# Refining a nanobody against a family 4 uracil-DNA glycosylase

Target, uracil-DNA glycosylase family 4 from Bacillus: MLDYELAHMDSPVIVTLGNIALKRLAGNNKKITDVHGQLLKQPIQKLKNIQQAEFIWTEKEYNIFPTFHPASIFYNRSLLELIYEDLERLKNILG

Starting nanobody (numbered sequentially, not by an antibody scheme): QVQLQESGGGLVQAGGSLRLSCAKSGRGFRIKAMGWFRQAPGKEREFVAAIISPIDFTNYADSVKGRFTILRDKGMNTAYLQMNSLEPEDTAVYYCAAFIRRKGSSTDPLFWGQGTQVTVSS

In silico complex, binder last:
């Protein structure tokens, strides 16, 4: 299950929530702690073979904005401040 | 002193709707982030929905996506969970939780409500 959100605005920004969604879309070499709050512009992975879960990279680049999963703040309070700062940065980027 | 109190629970037929409210006591406080959780008998408490201010960034558990909506009063005193297309599997005690900032404070302490029962009959 991928936990990500799409921005429902004219600007096409994919907001990923947590490590799993980030790695699924932007590659296994990404870590949420390294890239949260940064706007990544790159191809994303899409399903090539549904039965074997093989992925290929898109030709088109997408804007990806990773942050921590909102539910995580209720288990680790320190993440609230980080998510809040990420969302303020996202607001400024979209703005 | 801040307290959270849920209301709006009750008995409803499958396919019906309920709106839960989570009201904070006291003035001079702002809800920075809010979540709804639920716990059915014999199960662990599970995440339902969250909203984070100021752009009201929301996230939902897959089991409720498209049926439930988390909302906040613009005055930031009350949060809501609109529950549509209710199923018997939604039967649970629903808890609200919120990070609440006192005016002038640099911290956002977490508070939990005491829960409200939602029962969905077939």
């Amino acid at each position: 299950m991928l936990d990500y959100e799409l921005a429902h605005m004219d600007s096409p920004v994919i907001v990923t929530l947590g490590n799993i969604a980030l790695k699924r879309l932007a590659g296994n070499n990404k870590k949420i702690t390294d890239v949260h709050g940064q706007l990544l512009k790159q191809p994303i992975q899409k399903l090539k073979n549904i039965q074997q879960a093989e992925f290929i990279w898109t030709e088109k680049e997408y804007n990806i904005f990773p942050t921590f999963h909102p539910a995580s703040i209720f288990y680790n309070r320190s993440l609230l401040e980080l998510i809040y700062e990420d969302l303020e940065r996202l607001k400024n980027i979209l703005g | 002193q801040v307290q959270l109190q849920e209301s709006g629970g009750g008995l409803v037929q499958a396919g019906g709707s309920l709106r839960l409210s989570c009201a904070k006591s006291g003035r001079g406080f702002r809800i920075k982030a809010m979540g709804w959780f639920r716990q059915a008998p014999g199960k662990e408490r599970e995440f339902v929905a969250a909203i984070i201010s100021p752009i009201d960034f929301t996230n939902y558990a897959d089991s409720v996506k498209g049926r439930f909506t988390i909302l906040r009063d613009k005055g930031m005193n009350t949060a809501y969970l609109q529950m549509n297309s209710l199923e018997p599997e939604d039967t649970a005690v629903y808890y609200c939780a919120a990070f609440i900032r006192r005016k002038g404070s640099s911290t956002d302490p977490l508070f939990w409500g005491q829960g409200t029962q939602v029962t969905v009959s077939s």

All structures and binding outcomes here are computed, not measured.

## 1. G35D + F57V + D108N

In the starting binder, G35 grazes target F74, F57 rests on target E5, V15, L17, P70 and L87, and D108 touches target L80. With these mutations, engagement is predicted to be severely impaired. No reliable pose emerges. Shrinking F57 or placing a charge beside F74 could each be costly.

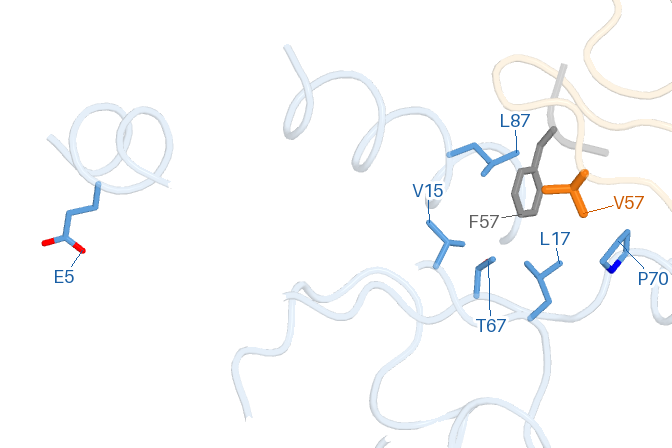
F57V near target L17, P70 and L87, with the old side chain gray, the new one orange and target residues blue. Only one of the repeated predictions is pictured each time, with dashes for its possible hydrogen bonds; the text goes by what most predictions agree on, which may be fewer bonds.

## 2. F99W + D108I + L110Q

In CDR3, F99 contacts target I73, F74, R77 and L80, D108 touches L80, and L110 leans on F74. These mutations greatly weaken predicted binding, leaving the pose uncertain. Tryptophan may crowd the site, and polar glutamine may cover F74 poorly.

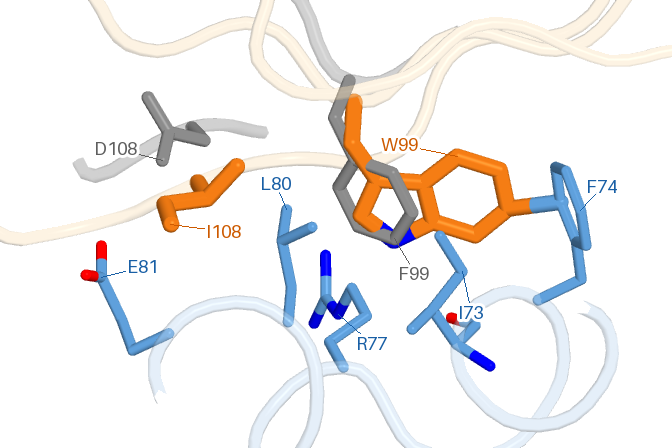
F99W + D108I beside target I73, F74, R77, L80 and E81.

## 3. K32R + I55F + F99V

Binder K32 touches target Y84, I55 touches target L87, and F99 lies against target I73, F74, R77 and L80. Relative to the start, predicted binding improves, and this candidate becomes the current lead.

R32 keeps Y84 and adds a backbone hydrogen bond to it, packing on L80 and a salt bridge to target E81. F55 spreads across target Y84, L87 and E88. The smaller V99 gives up R77, which binder L110 picks up. Broader coverage of this target helix plausibly helps, though no mutation is tested alone.

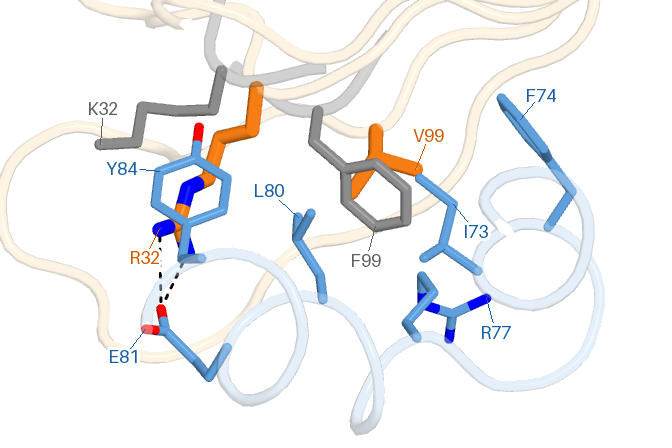
F99V + K32R beside target F74, L80, E81 and Y84.

## 4. F55V + N59Q + R101K

Binder F55 covers target Y84, L87 and E88, N59 hydrogen-bonds to target H69, and R101 pairs with target E81. If the binder takes on these mutations, its engagement will likely be impaired. V55 only grazes L87, K101 loses the salt bridge, and Q59 hydrogen-bonds to target D3 instead. The lost ring and charge pair probably outweigh that new bond.

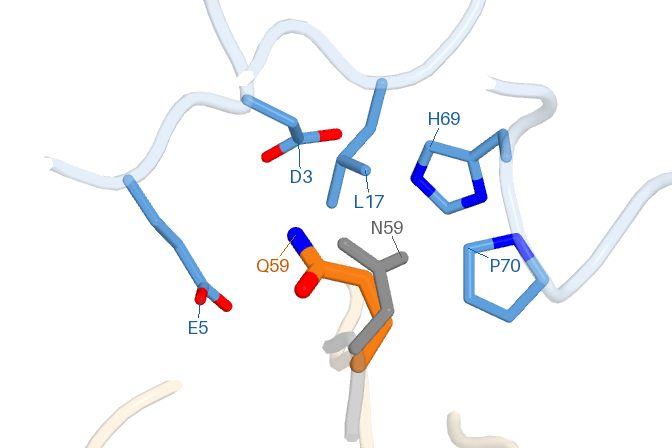
N59Q among target D3, L17, H69 and P70.

## 5. G35E + I52V + L110G

Binder G35 sits at the edge of target F74, I52 contacts target P70, I83 and Y84, and L110 covers target F74 and R77. The computed effect is much weaker binding, with no dependable pose. Two mutations remove hydrophobic bulk and the third puts a charge near F74, so any could contribute.

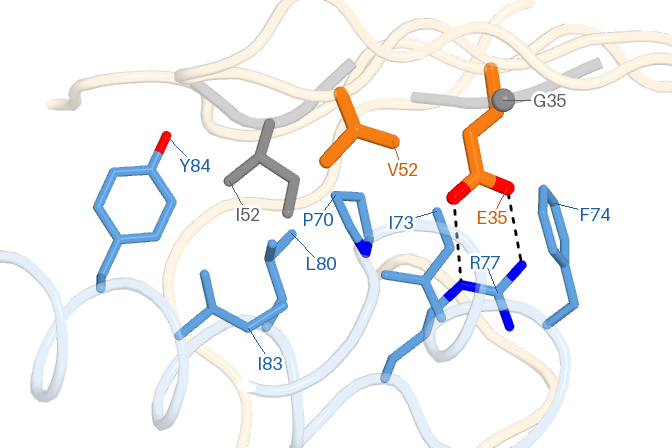
I52V + G35E near target P70, F74, I83 and Y84.

## 6. N59W

Binder N59 lies on target L17 and P70 and hydrogen-bonds to H69. Against the current lead, predicted binding deteriorates. W59 retains these contacts and also packs against H69, while binder V99 loses target L80. The contacts do not clearly explain the decline, though the large ring may shift the fit.

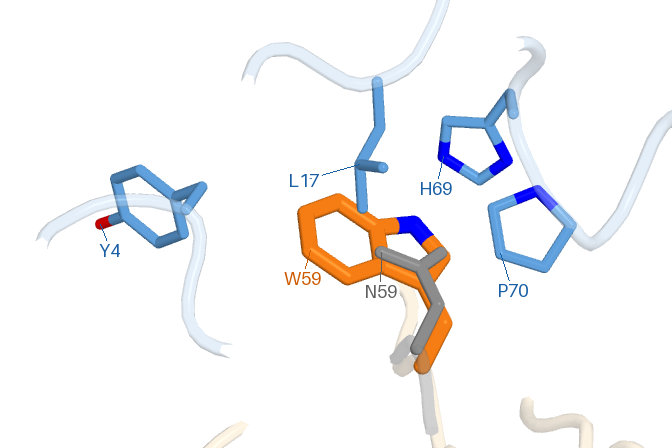
N59W beside target L17, H69 and P70.

## 7. R32I + P54L + F55D

Binder R32 pairs with target E81, and R32, P54 and F55 all touch target Y84. With this set, engagement is expected to suffer badly, and the model finds no convincing pose. Isoleucine cannot form the salt bridge, and aspartate would replace a packing ring with a negative charge near target E88.

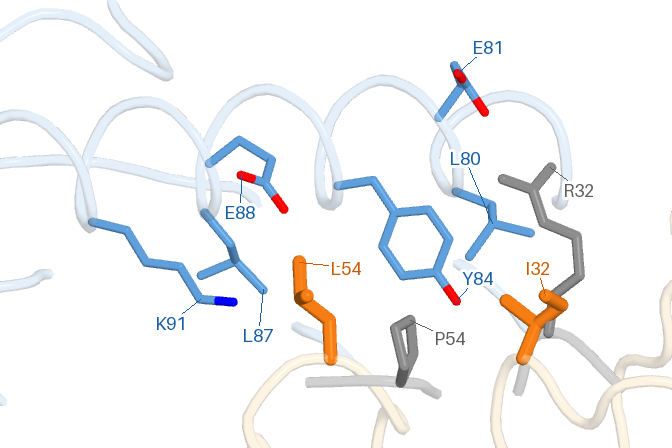
R32I + P54L near target E81, Y84, L87 and E88.

## 8. M34V

Binder M34 makes only marginal contact with target F74. The mutation leaves predicted binding about as it is, and the current lead stays. V34 is just as peripheral, which probably explains the tolerance.

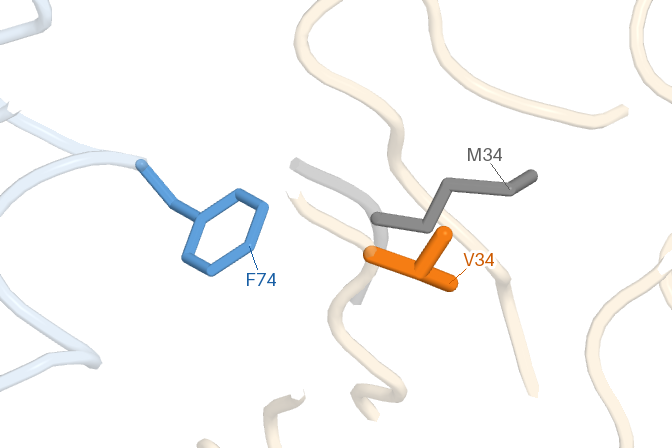
M34V near target F74.

## 9. I100A + S106P + D108N + P109E

Binder I100 and S106 have no lasting target contacts, and P109 brushes target R77. D108 makes a backbone hydrogen bond with R77 but sits close to target E81, another negative charge. Predicted binding improves, and all four mutations enter the current lead.

N108 packs on R77, hydrogen-bonds to its backbone and also bonds to E81. Trading repulsion for a hydrogen bond is the likeliest explanation. A100, P106 and E109 add no contacts, but they could help by shaping the loop.

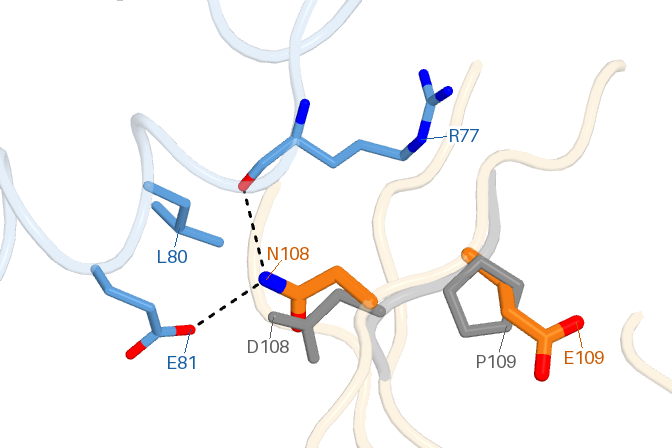
D108N + P109E beside target R77, L80 and E81.

## 10. R32S + F57H + V99F + R101D

Binder R32 and R101 both pair with target E81, F57 covers the patch around target L17, P70 and L87, and V99 touches target I73, F74 and R77. Engagement will likely be heavily impaired. No pose is trustworthy, but neither S32 nor D101 could keep its salt bridge, and D101 might repel E81.

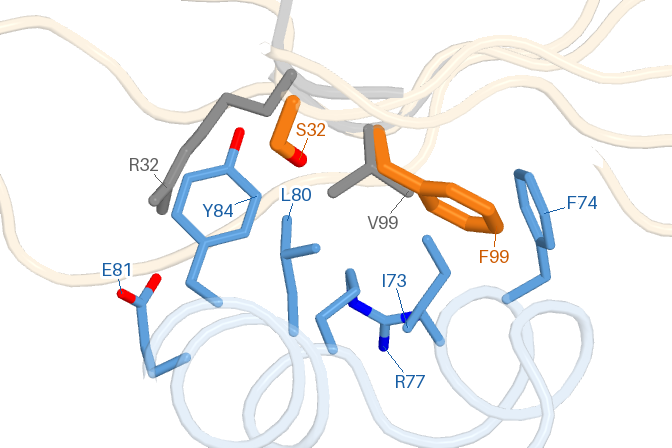
V99F + R32S, overlaid on the current lead's pose, near target F74, R77, E81 and Y84.

## 11. S53L

Binder S53 makes a backbone hydrogen bond with target Y84. The mutation strengthens predicted binding and is carried into the current lead. L53 keeps that bond and adds no contact of its own. Elsewhere, binder N59 gains target L17, while I52 loses target I73 and F57 loses target I83. These shifts do not explain the gain; leucine may favor a better CDR2 shape.

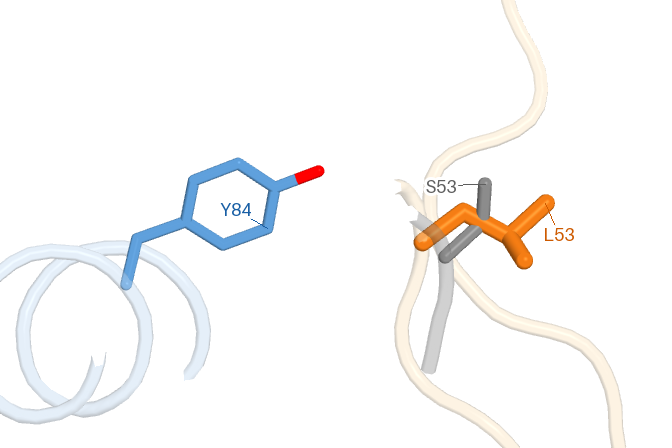
S53L beside target Y84.

## 12. M34F + P54L + N59F + V99E

Binder M34 grazes target F74, P54 rests on target Y84, N59 bonds to target H69, and V99 contacts target I73, F74 and R77. Relative to the current lead, modelled binding deteriorates sharply.

F34 remains peripheral, and L54 extends to target L87 and E88. However, F59 loses the hydrogen bond, E99 brings a charge against F74 and L80, and binder I52 loses target L80 and I83. Extra contact along one edge apparently cannot offset a disturbed hydrophobic center.

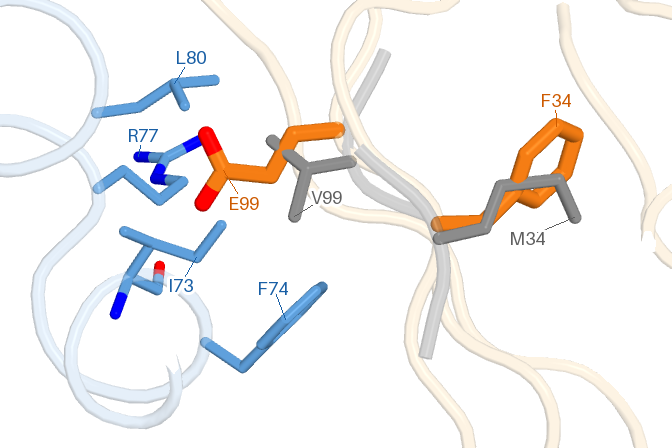
V99E + M34F near target I73, F74, R77 and L80.

## 13. R32H + G35L + F55R + L110F

Binder R32 pairs with target E81, F55 covers target Y84, L87 and E88, and G35 and L110 flank target F74. This combination is expected to impair engagement greatly, and its placement is unresolved. Histidine is a poor substitute in a salt bridge, and two larger side chains may crowd F74.

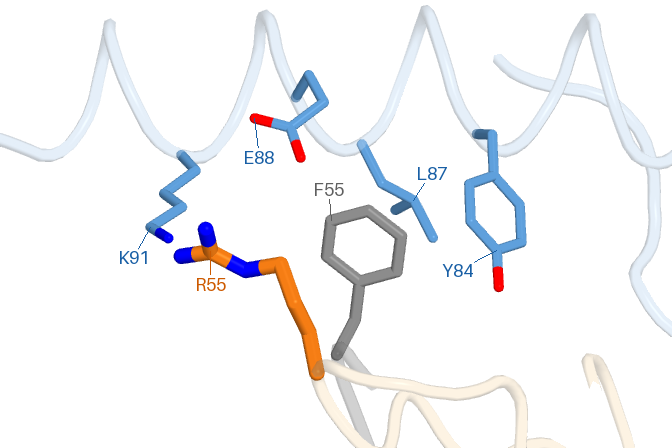
F55R, overlaid on the current lead's pose, near target Y84, L87, E88 and K91.

## 14. A97M

Binder A97 packs against target F74. This single mutation weakens predicted binding drastically. M97 still touches F74, but binder V99 loses target R77 and F57 gains target T67. The space probably fits a methyl group, so a longer side chain nudges the partners out of alignment.

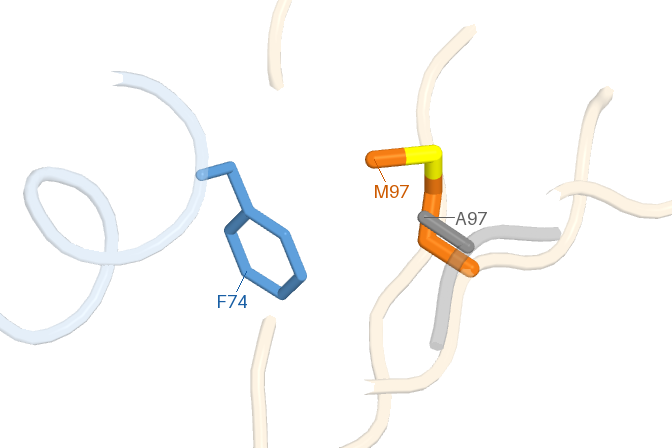
A97M against target F74.

## 15. G35V

Binder G35, which has no side chain, lightly touches target F74. Against the current lead, predicted binding falls steeply. V35 grazes target I73 instead, and F74 loses binder A50 and V99 while meeting W112. Glycine seems to leave room for the target's ring, consistent with the poor showing of the candidates carrying D35, E35 or L35.

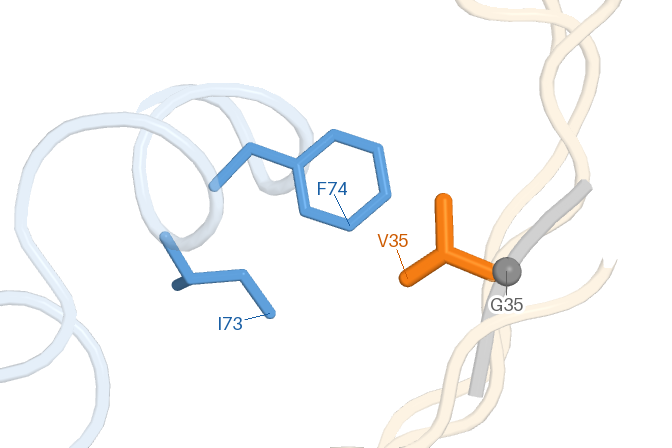
G35V near target I73 and F74.

## 16. F57Y + T58R + A97M + N108Q

Binder F57 covers target L17, P70 and L87, T58 brushes target E5, A97 touches target F74, and N108 bonds to target E81. Engagement will likely be much poorer, and no credible pose is found. A97M is very damaging alone, so little can be inferred about the other mutations.

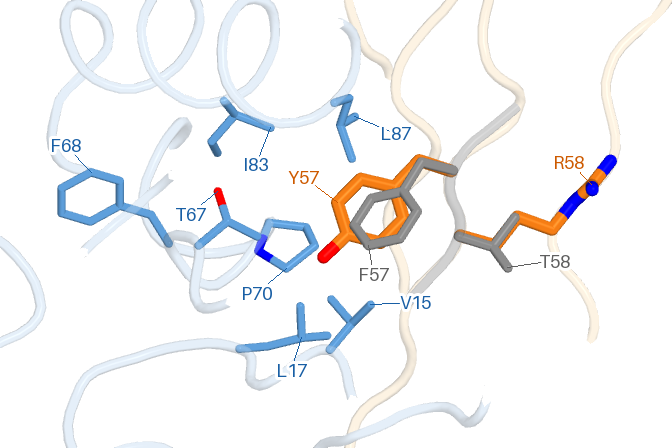
F57Y + T58R near target L17, P70, I83 and L87.

## 17. I52M + L53S + F57G + N108M

Binder I52 contacts target P70, L80, I83 and Y84, L53 makes its backbone bond with Y84, F57 covers target L17, P70 and L87, and N108 bonds to target E81. These mutations greatly weaken predicted binding and yield no reliable pose. The set reverses the favorable S53L, deletes a packing ring and gives up a polar partner for E81, all plausible costs.

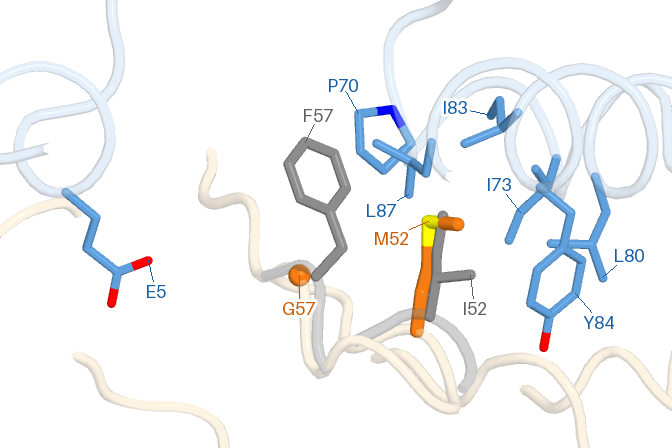
I52M + F57G near target P70, L80, I83, Y84 and L87.

## The resulting design

Candidate 11 is the best overall, carrying K32R + S53L + I55F + F99V + I100A + S106P + D108N + P109E. It is predicted to bind far better than the start, with moderate confidence in the modelled interface.

Final sequence: QVQLQESGGGLVQAGGSLRLSCAKSGRGFRIRAMGWFRQAPGKEREFVAAIILPFDFTNYADSVKGRFTILRDKGMNTAYLQMNSLEPEDTAVYYCAAVARRKGSPTNELFWGQGTQVTVSS

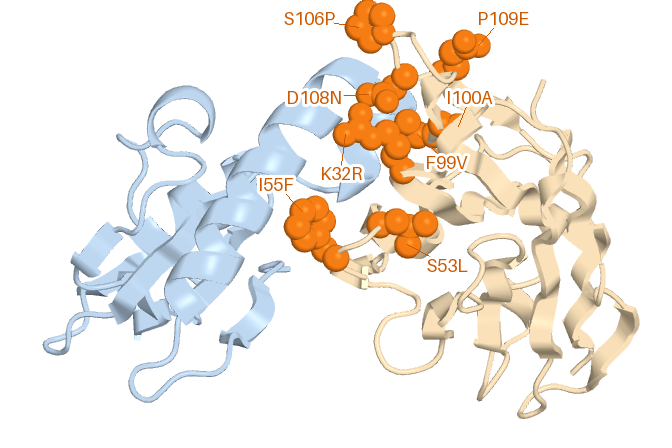
The final complex, with the target pale blue, the binder pale orange and side chains that differ from the start as orange spheres.

## What the predictions favor

Target F74 appears to need a hydrophobic pocket with room inside. Binder F37, A50, A97, V99 and L110 line it, and G35 leaves space. Avoid enlarging positions 35 and 97, the clearest lesson from single mutations.

The target surface formed by L17, P70, I83, Y84 and L87 favors nonpolar CDR2 side chains: I52, P54, F55 and F57. Leucine is preferred over serine at 53, and the compact, polar N59 suits target H69 better than tryptophan does.

Target E81 favors positive or neutral hydrogen-bonding partners, here R32, R101 and N108. Avoid acidic residues near it and charges against F74. These charge preferences, like the value of the rings at 55 and 57, rest on combined mutations and are less certain.